The binder covered a surface at the N-terminal end of the target's chain: an exposed strand rich in aromatic residues, together with the loops on either side of it. The target was a leucine-rich repeat-containing N-terminal plant-type domain-containing protein from Brassicaceae, and the binder was a 65-residue minibinder. All structures and outcomes described here were computed, and no affinity was measured.

Target sequence: MSLDNWKPAQTYYYDFIDLSENEISGSPARFLNQTEFLVEFKAAGNKLRFDMEKLTFSKTLTTLDLSRNLGFGKVPATVAGLQTLNVSQNHLCGKLPATKFPASAFAGNDCLCGSPLSPCKV

Starting binder sequence: MSRKKVDIKPPDVSIRVIPKENSEKPFQKLKKVVKKLIKKYGKKMSKKESTAFFFELNEELIKLD

Predicted complex (target, then binder):
């Protein structure tokens, strides 16, 4: 099952979704963009592949867990709007934005740097 | 504001669905869809069946649009 072409119903909405520890493929990008009123999205331990820098988050989203997937790219500054983030154990790379999230949220990626992780090499 | 909602927890997914209109008709339609899918898949869904349930639930709700 893939999230690539997912679209919501018009008369119902979701505020809480946990799909963790499944075999869901594709990108969550359209899903996160199209799922109005979502408060919590967890899809840890799936087969999601995405450019993290290109993800957009609804104004209502507070909790995002995309750990243990196939994410790549940089962490965008827009994650600052979230209350809880976990993108550990992906393939992310680049300088972190200014962030309140703990090192554990970013651990196990390819080449992330900057606080709370080790400084980026010049 | 009290919203009518349905928590849906097949073995490997957890979902909360809320009708945009806070009234009895869309809430009862939602409950009928959930009941139909639970009957179709049973309560001992495999991981594949739980993910299929999530995707099929959304398709069924689109039919109610």

In the starting model, the binder's second strand paired with the target strand that ran from Y12 to D18. The binder's second helix lay across target W6, I17, L19 and the neighbouring loops, while residues from both binder helices surrounded target Y12. Each candidate was made from the best design so far and compared with it, beginning with the starting binder.

Applied to this binder, F55→N with L61→A was predicted to be highly detrimental to binding. Both positions lay in the second helix. Binder F55 had covered target M1, S2, L3 and W6, whereas asparagine reached only M1. Binder L61 had rested against target Y12, and alanine merely grazed Y12 and A9. Lost nonpolar contact was a plausible cause, but the two mutations could not be judged separately.

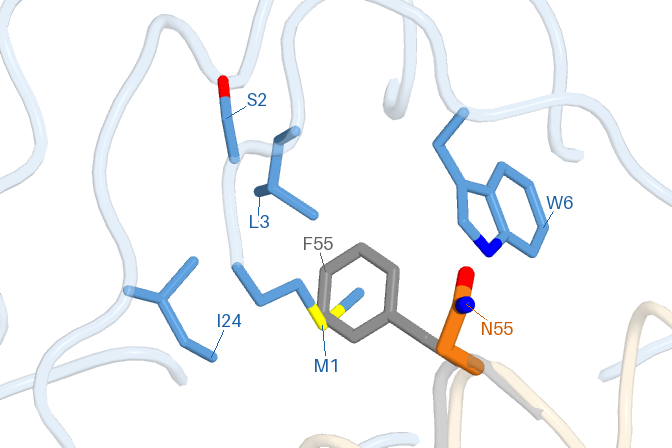
F55→N is shown near target M1, S2, L3 and W6, with the old side chain gray, the new one orange and target residues blue. Dashes in these pictures mark polar contacts in a single prediction; the discussion ignores those that don't recur across predictions.

The candidate with F54→A and N58→D was expected to bind less tightly than the best design so far. In the second helix, binder F54 had lain against target W6, I17 and L19, but alanine only brushed W6 and L19. Aspartate at 58 kept the hydrogen bond to target Y14 and added one to W6, while losing the bond to the K7 backbone. That loss made chemical sense, since aspartate lacks asparagine's side-chain donor. Either mutation could have contributed to the decline.

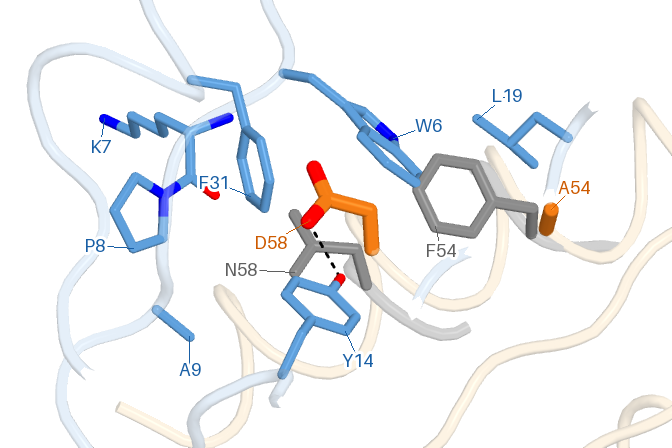
F54→A and N58→D are shown near target W6, K7, Y14 and L19.

F54→K alone was expected to weaken the complex greatly. No reliable binding arrangement emerged, so the lysine's contacts could not be described. A charged amine was presumably a poor match for the hydrophobic patch of target W6, I17 and L19, where it would have to shed water.

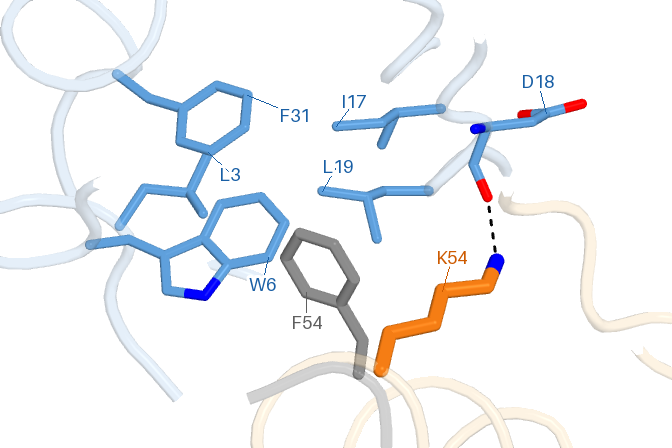
F54→K is shown with target W6, I17 and L19.

The pair L61→N and D65→S was predicted to be very harmful to binding. Here too, the binder could not be placed with confidence. Binder L61 had given target Y12 a nonpolar neighbour, and the terminal D65 had hydrogen-bonded to target Q10 and T11. Disturbing either interaction might have loosened this end of the binder.

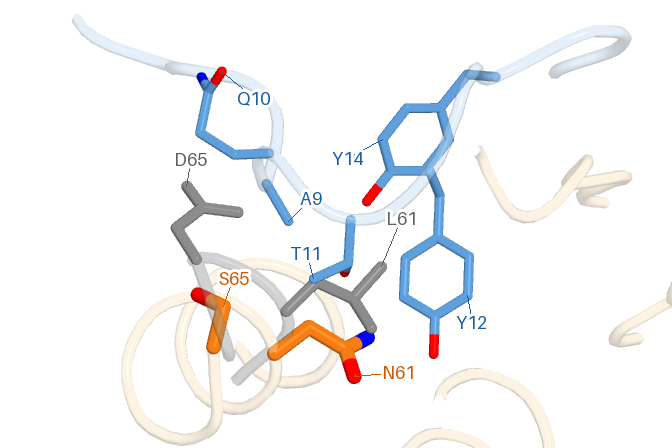
L61→N and D65→S are shown with target A9, Q10, T11 and Y12.

The variant carrying P19→R and P26→F was predicted to bind far less tightly than the best design so far. These binder positions, in the second strand and first helix, both still touched target Y12, and the backbone hydrogen bond from position 26 survived. Nearby, binder K20 lost its packing against target Q10, T11 and Y12. The rigid prolines may have held the intervening loop in shape, though the contacts did not establish this.

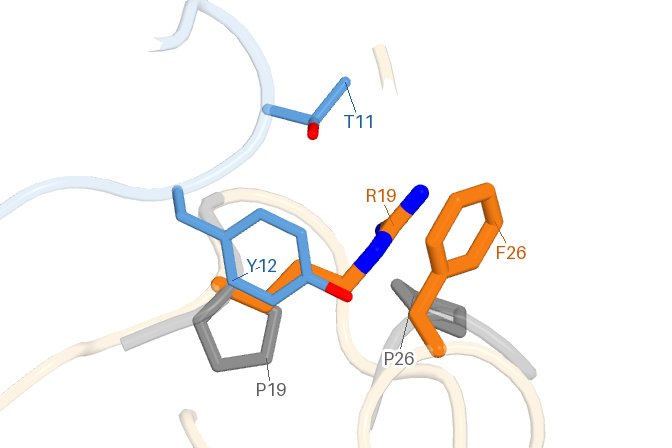
P19→R and P26→F are shown beside target T11 and Y12.

F54→L was expected to weaken the complex. Leucine maintained contact with target W6 and L19 but no longer reached I17. Hydrophobic character alone thus seemed insufficient at this binder position, where phenylalanine's broad ring had spanned all three residues.

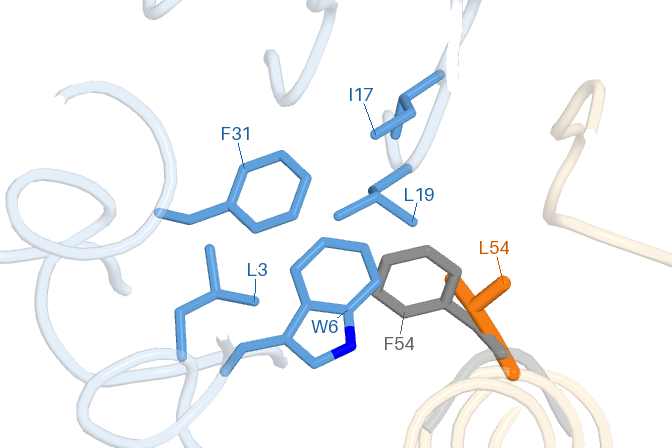
F54→L is shown facing target W6, I17 and L19.

Applied to the binder's second strand, I18→D was predicted to be detrimental to binding. Isoleucine had formed a backbone hydrogen bond with target Y13 and leaned against Y13 and D15. With aspartate, the binder shifted along the target: position 18 paired with target T11, and binder D12 replaced S14 as the partner of target D18, bringing like charges together. Repulsion between the new carboxylate and target D15 may have disfavoured the original strand register.

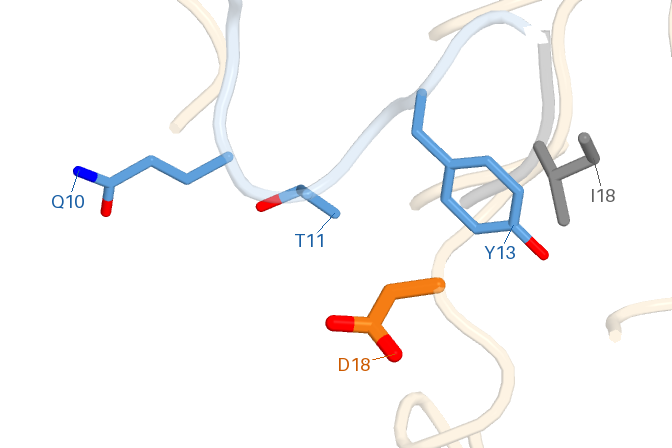
I18→D is shown near target Q10, T11 and Y13, with the old binder laid onto the new pose.

The candidate combining K20→H and L30→M was expected to bind much less tightly than the best design so far. Histidine in the binder's loop kept the backbone pairing with target T11 and gained contact with F37, but lost lysine's hydrogen bond to the Q10 backbone. Methionine in the first helix touched target Y12, as leucine had. The missing bond offered one explanation, although neither mutation was tested alone.

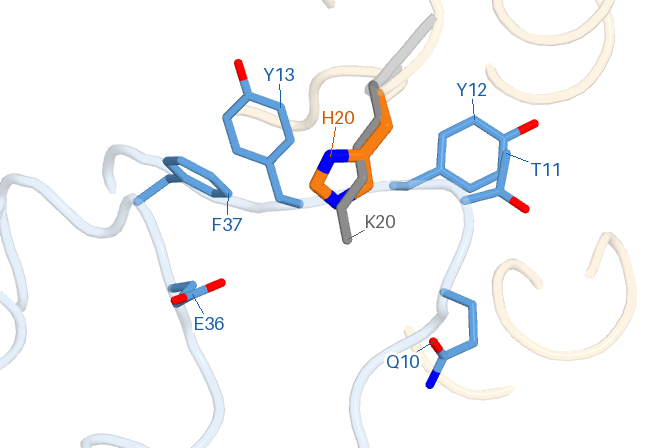
K20→H is shown among target Q10, T11, Y13 and F37.

L64→F was expected to leave the strength of the complex about unchanged. Near the end of the binder's second helix, leucine had pressed against target Y12, while phenylalanine only skimmed T11 and Y12. Binder N58 gained a hydrogen bond to the target A9 backbone, and binder D65 lost one to T11. Close packing at position 64 appeared dispensable in this candidate, which was not carried forward.

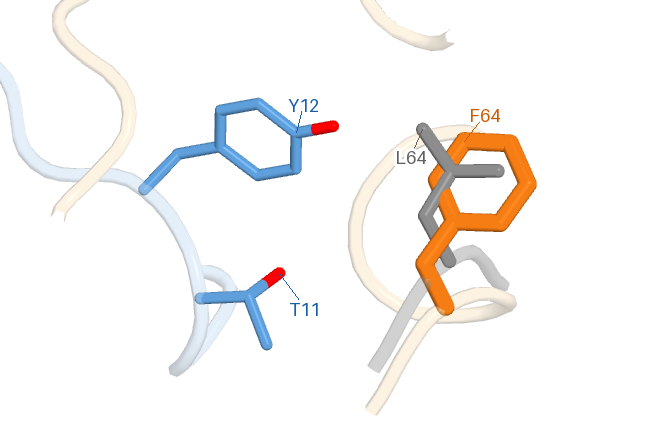
L64→F is shown beside target T11 and Y12.

F54→M was predicted to be strongly detrimental to binding. Like leucine, methionine at this binder position touched target W6 and L19 and missed I17. Binder I15 also moved its contact from target Y14 to I17. A flexible chain probably filled the patch less well than a flat ring, but the contacts did not clearly explain why methionine fared worse than leucine.

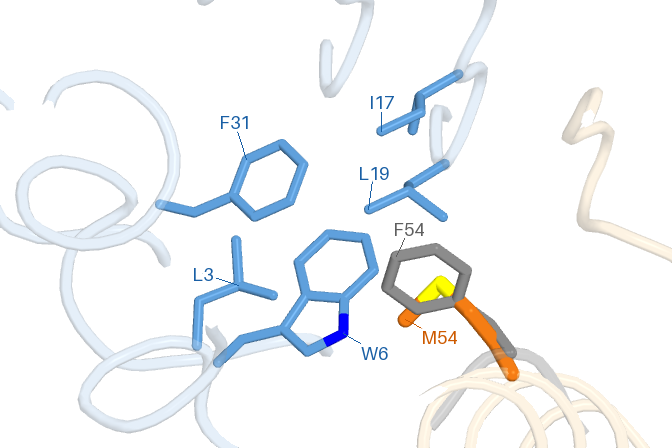
F54→M is shown facing target W6, I17 and L19.

The variant with I15→W and L64→E was expected to bind far more weakly than the best design so far. In the binder's strand, tryptophan contacted target I17 where isoleucine had contacted Y14, and glutamate in the helix made no lasting contact with the target. Binder D12 and V13 also lost their interactions with target N22 and L19. The bulky indole may have distorted the paired strands, but the new charge near target Y12 could also have mattered.

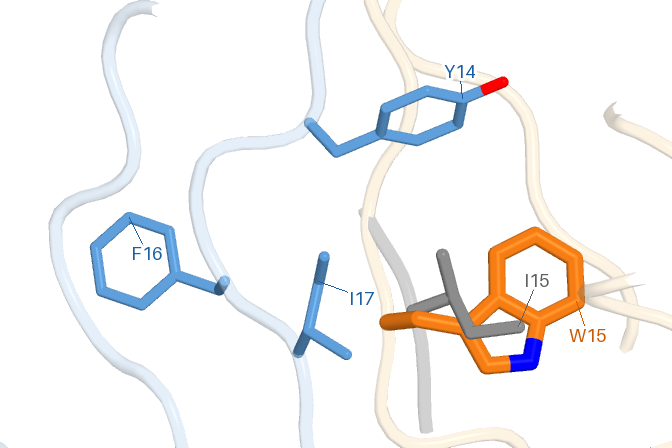
I15→W is shown near target Y14, F16 and I17.

Together, D12→Y and I18→L were expected to strengthen the complex. The tyrosine, in the binder loop before the second strand, kept the backbone hydrogen bond to target N22. Leucine preserved the backbone pairing with target Y13 and the contacts with Y13 and D15. No new contact explained the gain, and neither mutation could be credited alone, though removing an acid near target D18 and E21 might have helped. This candidate became the best design so far, and both mutations were carried forward.

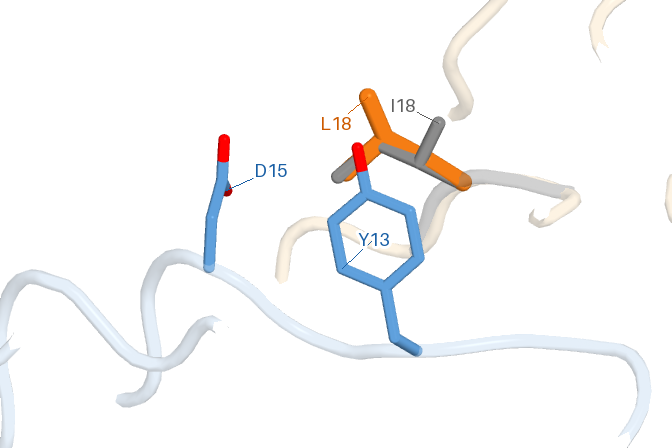
I18→L is shown beside target Y13 and D15.

Applied to this new binder, L18→G was predicted to be beneficial for binding. Glycine retained the backbone hydrogen bond to target Y13 while giving up the side-chain contacts with Y13 and D15. Binder R3 now lay against target Y13, and binder K5 formed a salt bridge with target D15. Removing the side chain apparently made room for the binder's basic N-terminal segment, an opportunity that aspartate had not offered. This became the best design so far, with G18 and Y12 retained in the binder.

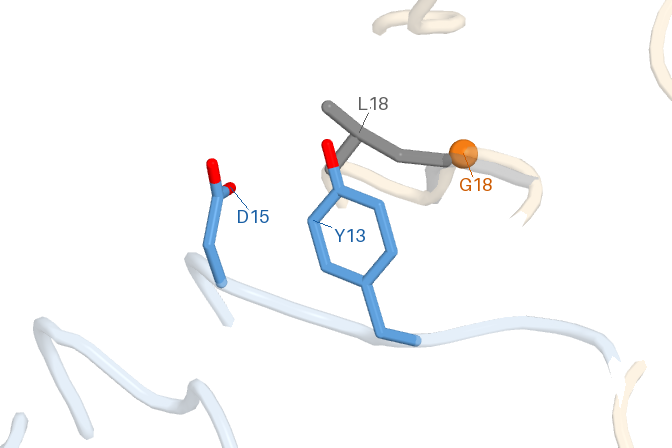
L18→G is shown beside target Y13 and D15.

The candidate with I15→V and F55→H was expected to bind about as well as the best design so far. Valine in the binder's strand touched both target Y14 and I17. Histidine kept only M1 of phenylalanine's target partners, while binder T51 and F54 picked up contacts with M1. These gains may have offset the losses, so the full reach of F55 did not seem essential in this setting. Neither mutation was kept.

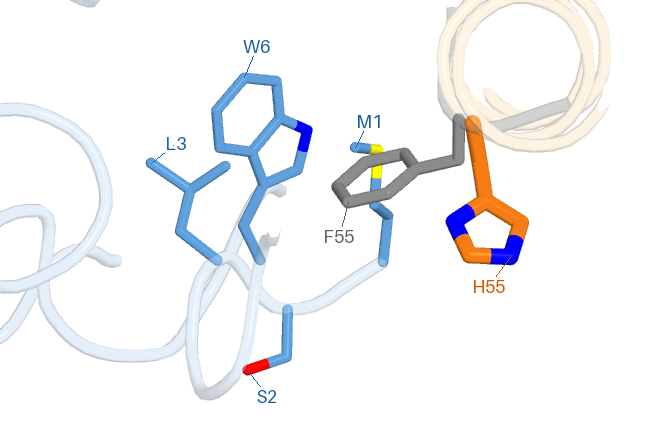
F55→H is shown near target M1, S2, L3 and W6.

K5→H was expected to leave the complex about as strong as before. The salt bridge from this binder loop position to target D15 disappeared, histidine only grazed target Y13, and binder R3 lost its hold on Y13. These contacts therefore seemed to contribute little, which cast doubt on them as the whole explanation for glycine's benefit. Lysine stayed.

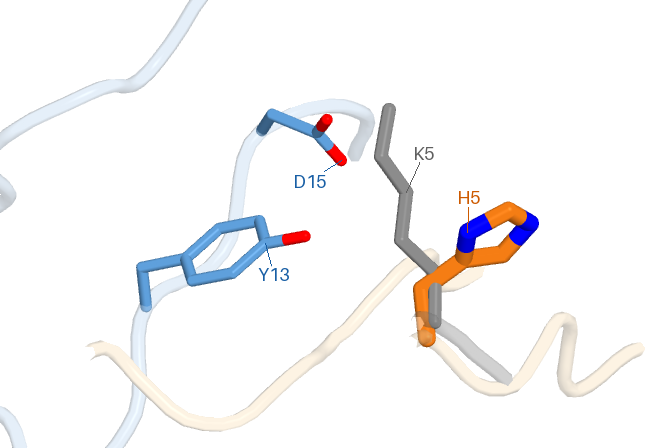
K5→H is shown near target Y13 and D15.

L61→M was predicted to be neutral for binding. Methionine in the binder's second helix kept leucine's contact with target Y12 and also reached Y14, while binder R3 lost its packing with target Y13 and binder N58 its bond to the A9 backbone. Either sizeable nonpolar side chain appeared to suit these aromatic neighbours, and leucine was retained.

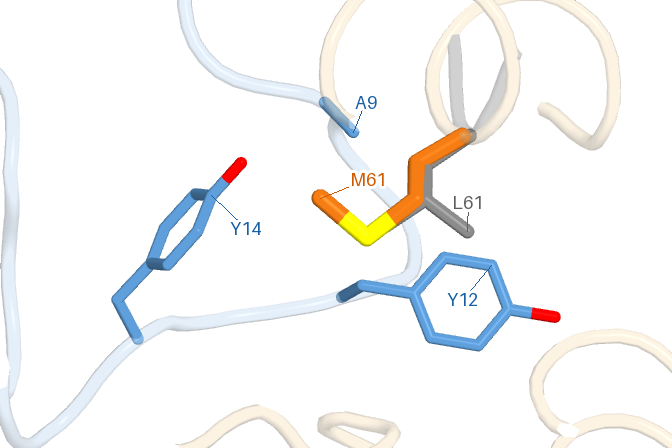
L61→M is shown with target A9, Y12 and Y14.

The K47→H variant was expected to bind as well as the best design so far. Histidine in the binder's second helix preserved the hydrogen bond to the target E21 backbone and added contact with N22. Both side chains can donate a hydrogen bond, which may explain why they were interchangeable. The mutation was not kept.

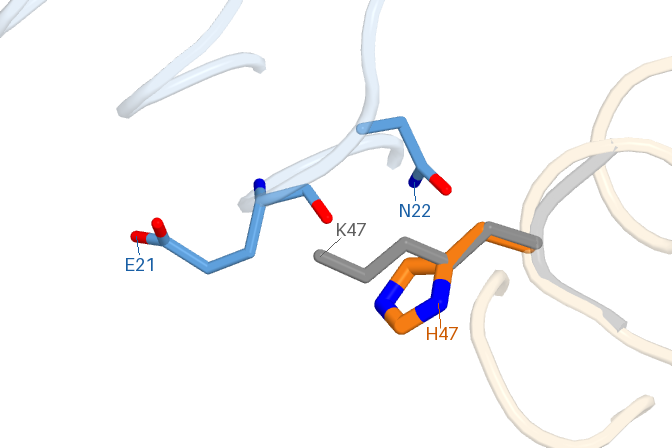
K47→H is shown beside target E21 and N22.

The best design overall carried D12→Y and I18→G relative to the start, the latter reached by way of leucine. It was predicted to bind far better than the starting binder, and its modelled interface was confident.

Final binder sequence: MSRKKVDIKPPYVSIRVGPKENSEKPFQKLKKVVKKLIKKYGKKMSKKESTAFFFELNEELIKLD

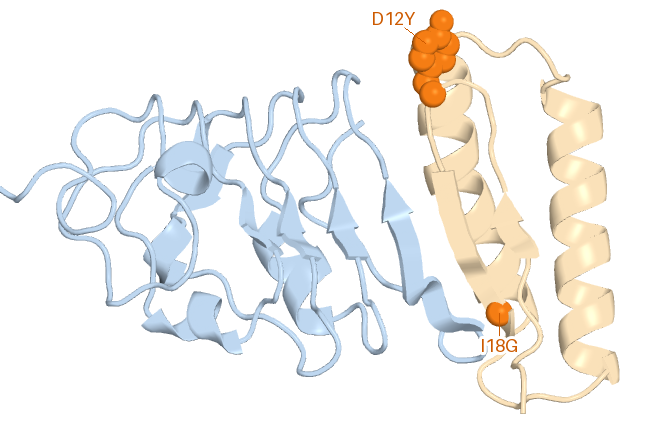
The final complex is shown with the target pale blue, the binder pale orange and the side chains that differ from the start as orange spheres.

For this target, the predictions favoured a binder strand paired in register, with positions 14, 16 and 18 bonding to the target backbone and binder R16 forming a salt bridge with target D15. Glycine was the preferred residue at binder position 18, while aspartate there was one to avoid. Tyrosine at binder position 12 belonged to the favoured design but was never tested alone. The clearest side-chain requirement was phenylalanine at binder position 54, spanning target W6, I17 and L19, where leucine, methionine and lysine all lowered predicted binding.

Around target Y12, the predictions favoured nonpolar packing, with leucine or methionine at binder position 61. Paired mutations suggested, less firmly, keeping binder P19, P26, K20, L30, N58 and D65, and avoiding a bulky residue at 15, a small or polar one at 61 and an acid at 64. There was more latitude at binder positions 5 and 47, which accepted histidine, at 64, which accepted phenylalanine, and at 55, which accepted histidine alongside valine at 15.